The target is a chemotaxis phosphatase CheX-like domain-containing protein from Sporomusaceae, possibly a single domain of it. Its site is a largely hydrophobic patch of β-strands and neighbouring loops, with strand edges open to backbone hydrogen bonds.

Target sequence: MELQKELFLQKCLAESVSDVFSTMVGVELCPVQEKAAAPKGYKSEITGVMMILSTHNALLSIALSKKNAAMIVSFMTGIASVELADEELYDGVAELVNMIAGRAKALLAGTDYHYQITPPLTIVGENHFILYKKNVSQLSMEFEAGEIKLHLDLTYL

Starting minibinder, 81 residues: GKIDLDNPSHEIVELKPGQPVTTIDLKTRLKKSDPRFKAQVEEYKELIKSGEILFAGENLEKPVVVNFPNGSKIIYKLLKQ

At the start, binder residues 54–56 pair with the target strand carrying Phe129 and Leu131, and binder residues 65–67 with the one carrying Thr122 and Val124. The binder's helix lies across target Met51, Leu59 and Leu121. All structures and changes in binding described here are computed, not measured. Each round modifies the running best and is compared with it. Substituted residues are always the binder's, and their contact partners the target's.

Round 1 makes Y44H in the helix, where tyrosine rests against Met51, Leu59 and Leu121. The short version for Y44H: likely no change in predicted binding, so Tyr44 stays. Histidine holds no lasting contact, but the binder shifts and its Ile53 reaches Leu59 and Ile130, which may compensate.

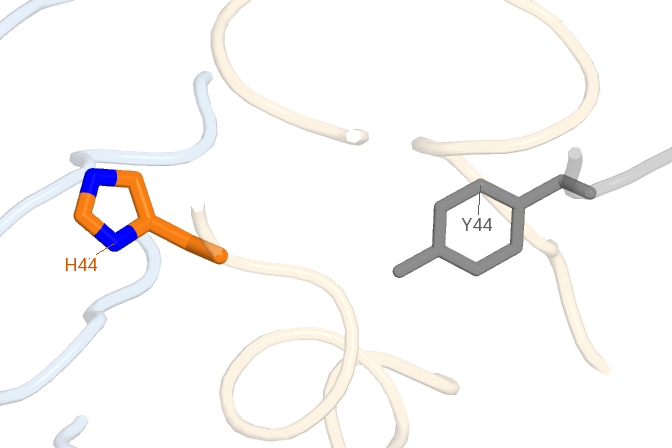
Y44H with the old binder overlaid on the new pose, old side chain gray and new orange; target residues, blue in close-ups, are too distant to draw. Dashes in these pictures mark polar contacts in a single prediction; the discussion ignores those that don't recur across predictions.

Round 2 combines K2Q in a loop with T22E and L26I in the second strand, all at positions off the interface. The predicted binding call against the target is no change, and none is kept. The new side chains also stay clear of the target, which probably explains it.

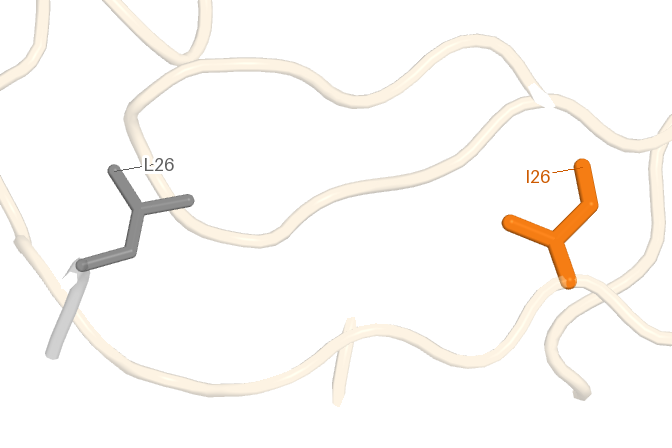
L26I, with no target residue near enough to draw.

Round 3 makes A56F in the third strand, where alanine touches Phe129 and hydrogen-bonds to its backbone. The A56F form is predicted to grip the target less tightly and is dropped. It cannot be placed reliably on the target; a bulky ring may crowd the strand pairing.

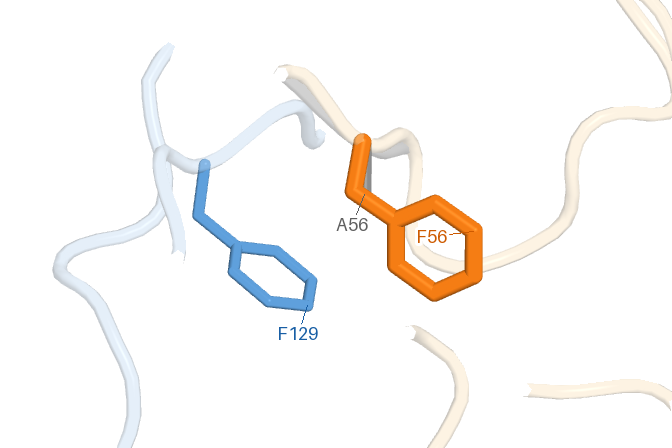
A56F beside target Phe129.

Round 4 rewrites that strand with L54R, F55Y and A56E. Leu54 pairs with Leu131, Phe55 lies against Ile123 and Ile130, and Ala56 pairs with Phe129. If you make these substitutions, predicted binding goes down, so they are discarded. No dependable pose emerges. Charges plausibly suit this hydrophobic stretch poorly, though no single substitution can be blamed.

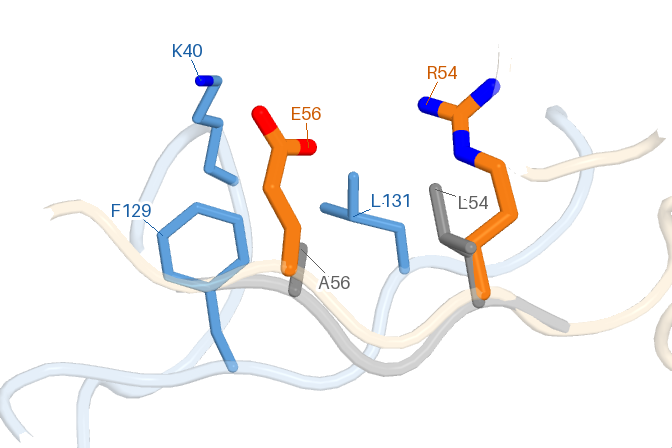
A56E and L54R with target Lys40, Phe129 and Leu131.

Round 5 makes L30E, P63V and V66I. In the loops, Leu30 is free of the target and Pro63 grazes Val124 and Gly125; in the fourth strand, Val66 touches Leu121. The short version: binding is expected to be worse, and the set is dropped. The pose is uncertain, so contacts cannot identify the cause.

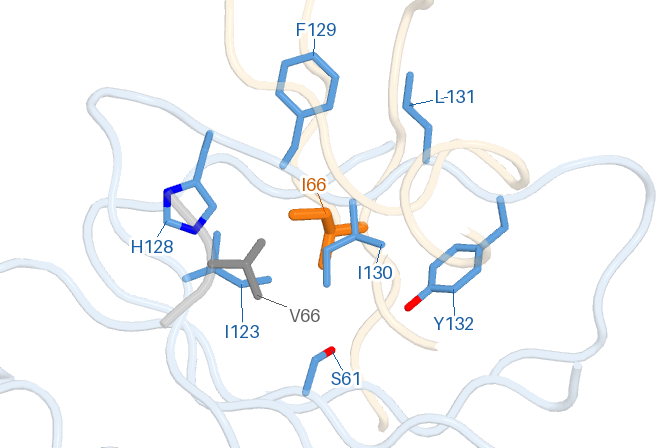
V66I overlaid on the earlier pose, with target Ser61, Ile123 and His128 through Tyr132.

Round 6 makes R29Q at a loop arginine with no stable partner. The computed binding call is no change, and arginine stays. Glutamine finds no partner either, while binder Pro69 gains Pro120 and binder Leu5 loses Leu131, perhaps an even trade.

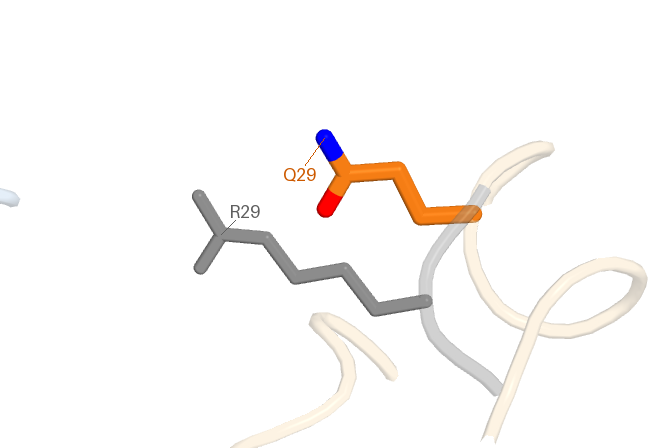
R29Q, with no target residue in drawing range.

Round 7 makes Y44L, replacing the ring that covers Met51, Leu59 and Leu121. The Y44L form grips less tightly in the prediction and is set aside, with no reliable pose. Since histidine is tolerated here, a flat ring or a polar group may matter more than hydrophobicity alone.

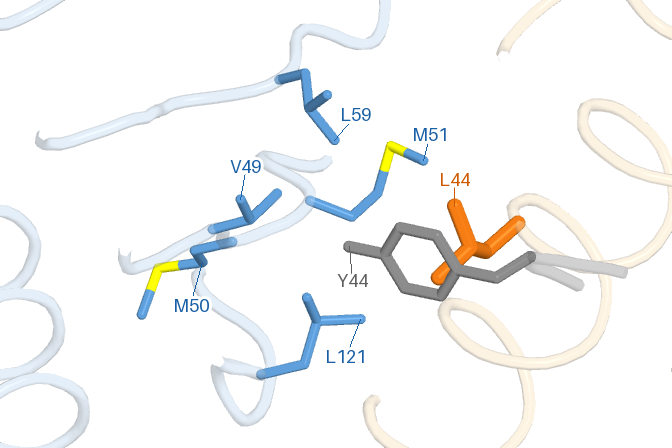
Y44L with target Val49, Met50, Met51, Leu59 and Leu121.

Round 8 makes D25E at a second-strand position that does not engage the target. With this substitution, predicted binding stays put, and Asp25 remains. Binder Asn67 gains Tyr90 and binder Leu5 loses Leu131, but glutamate keeps the same charge and stays unengaged, so presumably alters little.

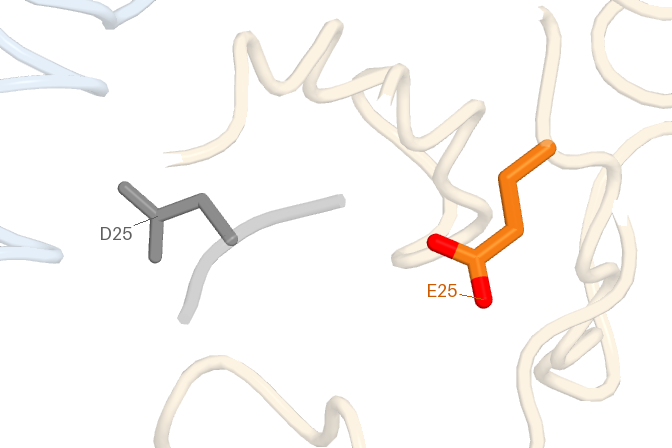
D25E, with no target residue close enough to show.

Round 9 makes R29S at the unpartnered loop arginine. The short version for R29S: better predicted binding, and it becomes the running best. Serine makes no lasting contact itself. Binder Asn67 gains Tyr90, while binder Leu47, Glu52 and Lys62 lose contacts. These changes do not explain the gain. Glutamine also removes the charge, without benefit, so serine's small size may be what counts.

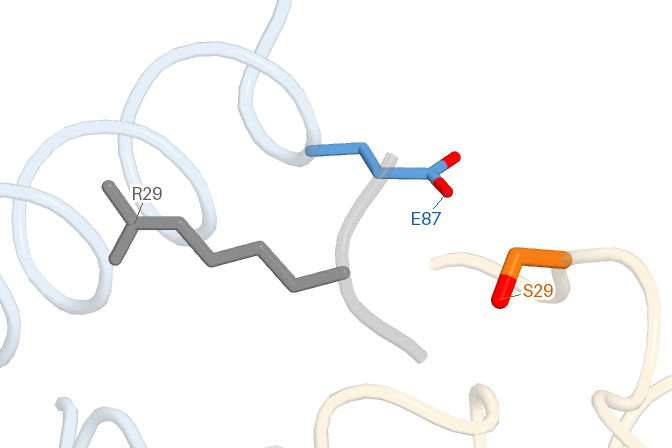
R29S near target Glu87.

Round 10 makes E58W, where a loop glutamate forms a salt bridge with Lys43. The predicted binding call is a large loss, and Glu58 stays. The variant has no trustworthy pose. Tryptophan cannot make the salt bridge, and its bulk may also disturb the loop just beyond the paired strand.

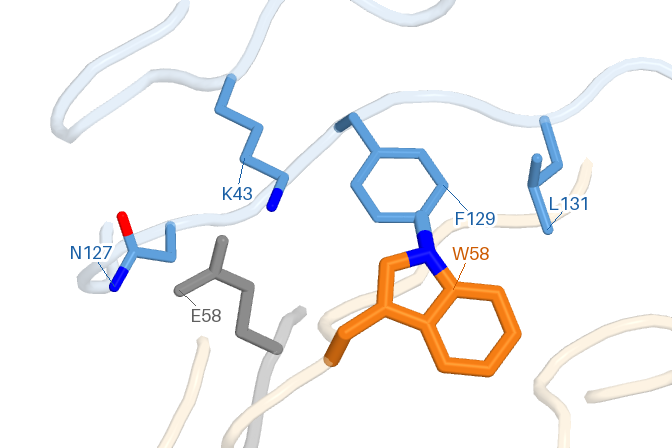
E58W with target Lys43, Asn127, Phe129 and Leu131.

Round 11 makes I53D just before the third strand, where isoleucine touches Leu59 and Tyr132. The I53D form is predicted to grip far more tightly and becomes the running best. Aspartate sits against Ile130, and the binder shifts. Its Asp6 gains a backbone hydrogen bond to Lys134 and its Ile24 meets His128, while its Val65 loses a backbone bond to Val124 and its Glu58 and Lys62 part from Lys43 and Glu126. The benefit probably comes from this repositioning, since aspartate is no obvious match for hydrophobic neighbours.

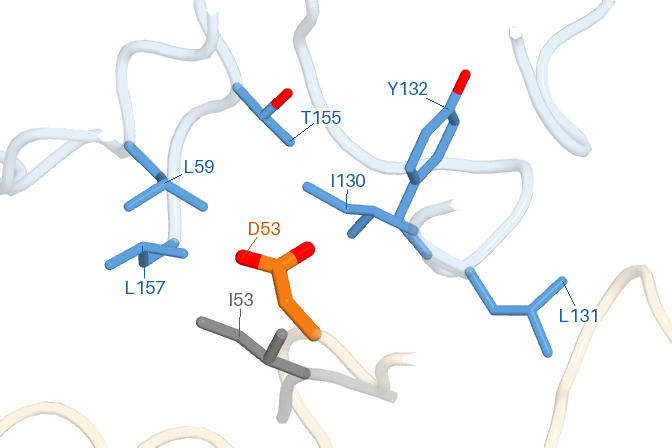
I53D with target Leu59, Ile130, Tyr132 and Leu157.

Round 12 makes three loop substitutions: E52D, the reversion D53I, and K62L. Glu52 touches Leu157, Asp53 touches Ile130, and Lys62 now has no partner. If you make all three, predicted binding goes up, giving a new running best. Asp52 forms a salt bridge with Lys133, Ile53 nestles against Tyr132 and Leu157, and Leu62 stays off the target. Binder Asn7 replaces Asp6 as the partner of Lys134. A charge pair beside hydrophobic packing could explain the gain, but the contributions cannot be separated.

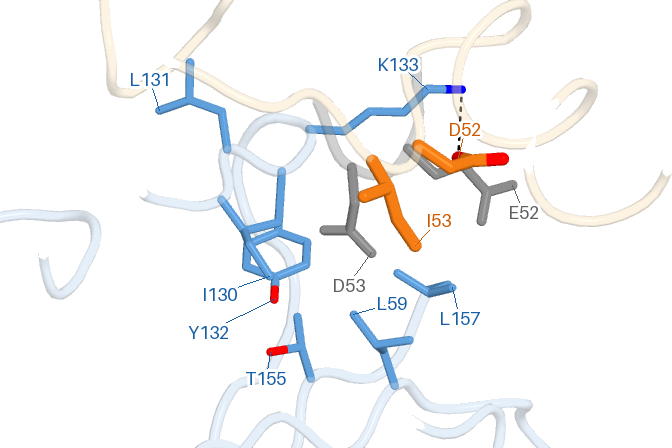
D53I and E52D with target Ile130, Tyr132, Lys133 and Leu157.

Round 13 makes F55L in the third strand, where the ring meets Ile123 and Ile130. The short version for F55L: no change in binding is expected, and Phe55 stays. Leucine reaches the same partners, suggesting that a hydrophobic side chain suffices without being aromatic.

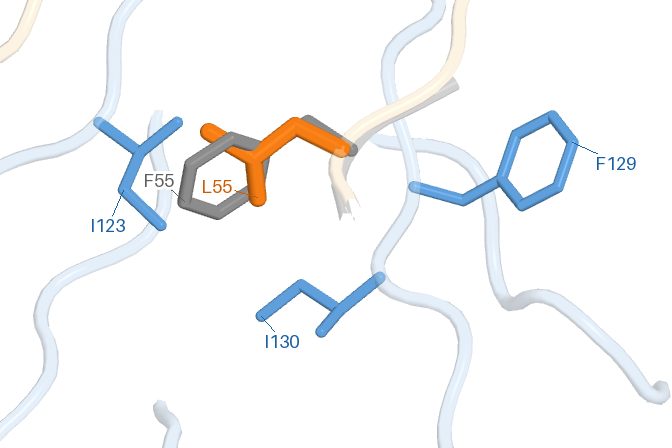
F55L with target Ile123, Phe129 and Ile130.

Round 14 combines K27H, R36F and I53M. Second-strand Lys27 now touches Tyr90 and pairs with the Thr122 backbone, helix residue Arg36 meets Pro119, and Ile53 meets Tyr132 and Leu157. The modelled binding call is no change, and none is kept. His27 retains its partners and adds Glu87 and a hydrogen bond to Asp91, Phe36 still meets Pro119, and Met53 moves to Leu59. The effects may be small or may cancel.

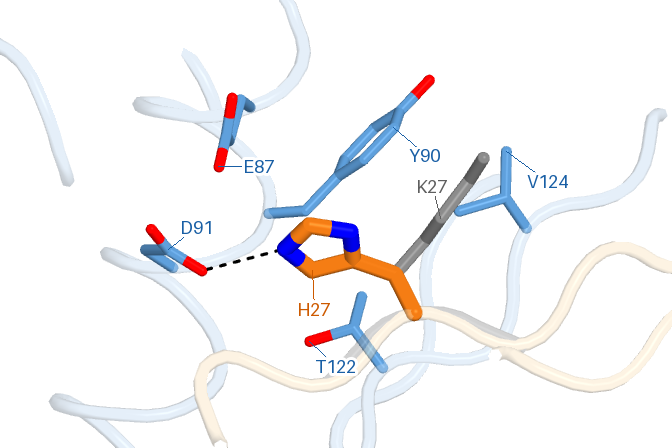
K27H with target Glu87, Tyr90, Asp91, Thr122 and Val124.

Round 15 makes E43M in the helix, where glutamate only brushes Met51. The E43M form is predicted to grip just as tightly and is not carried forward. Methionine makes fuller contact with Met51, but perhaps buries too little surface to matter.

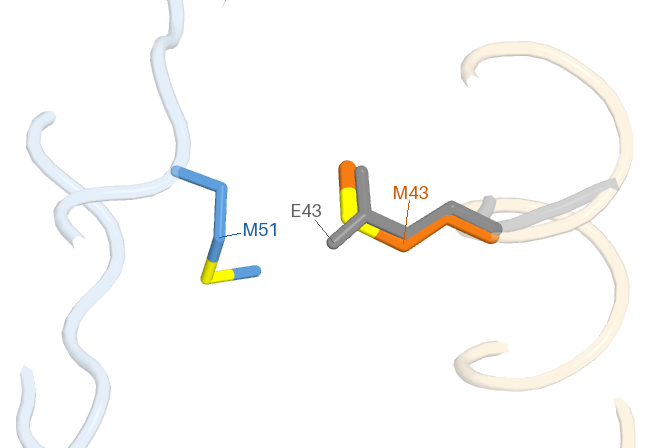
E43M beside target Met51.

Round 16 makes L5M in the N-terminal loop, where leucine leans on Phe129 and Leu131. Make this substitution and computed binding stays put, so Leu5 remains. Methionine keeps Leu131 and exchanges Phe129 for Lys40, apparently an even swap between similar hydrophobic side chains.

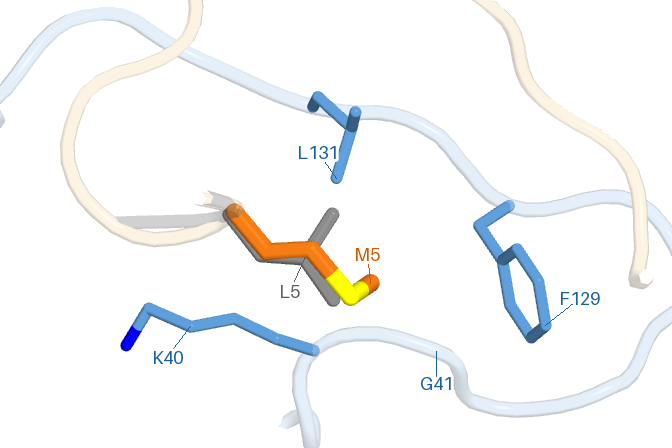
L5M with target Lys40, Gly41, Phe129 and Leu131.

Round 17 makes K27Y, where lysine lies against Tyr90 and bonds to the Thr122 backbone. The short version for K27Y: likely no change in predicted binding, and Lys27 stays. Tyrosine preserves both interactions and also rests against Thr122. Lysine, histidine and tyrosine all keep the backbone bond, which may explain the tolerance.

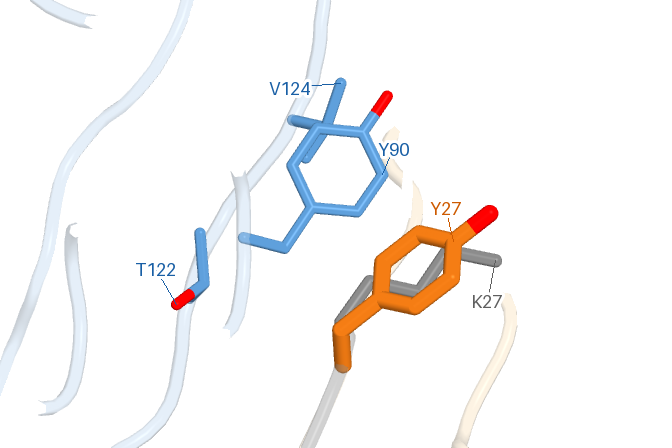
K27Y with target Tyr90, Thr122 and Val124.

Round 18 combines I53D, A56L and L60I. Ile53 touches Tyr132 and Leu157, Ala56 pairs with Phe129 and touches Leu131, and loop residue Leu60 meets Phe129. The predicted binding call is a large loss, and the set is rejected, with no reliable pose. Crowding at position 56 would fit the A56F result, but the other substitutions may contribute, even though Asp53 helps in an earlier background.

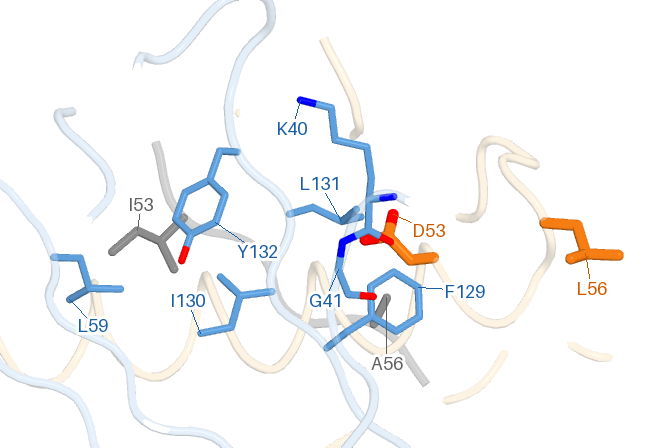
A56L and I53D overlaid on the earlier pose, with target Lys40, Leu59 and Phe129 through Tyr132.

The overall best is the round 12 design, which carries R29S, E52D and K62L, with Ile53 restored. It is predicted to bind far better than the start, and its interface is modelled with confidence.

Final sequence: GKIDLDNPSHEIVELKPGQPVTTIDLKTSLKKSDPRFKAQVEEYKELIKSGDILFAGENLELPVVVNFPNGSKIIYKLLKQ

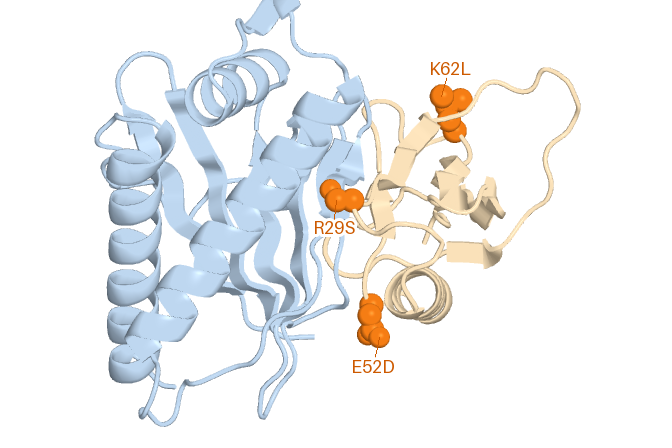
The final complex, target pale blue and binder pale orange, with side chains that differ from the start as orange spheres.

The predictions favor a binder that pairs its backbone with two target strands. Binder Leu54 and Ala56 bond to Leu131 and Phe129, while binder Asp25 and Lys27 bond to Val124 and Thr122, taking over from the fourth strand. Binder position 55 suits a hydrophobic side chain, phenylalanine or leucine, against Ile123 and Ile130. Position 44 suits tyrosine over Val49, Leu59 and Leu121, and position 56 does best as a small alanine.

Around this core, the favored binder has Asp52 beside Lys133, Ser29 hydrogen-bonded to Asp91, and Glu58 hydrogen-bonded to Asn127. The preference at position 53 appears to depend on the pose and surrounding sequence, while positions 5, 27 and 43 accept the alternatives tried without gain. The predictions argue against bulk at 56, leucine at 44, tryptophan at 58 and, less certainly, charges along 54–56.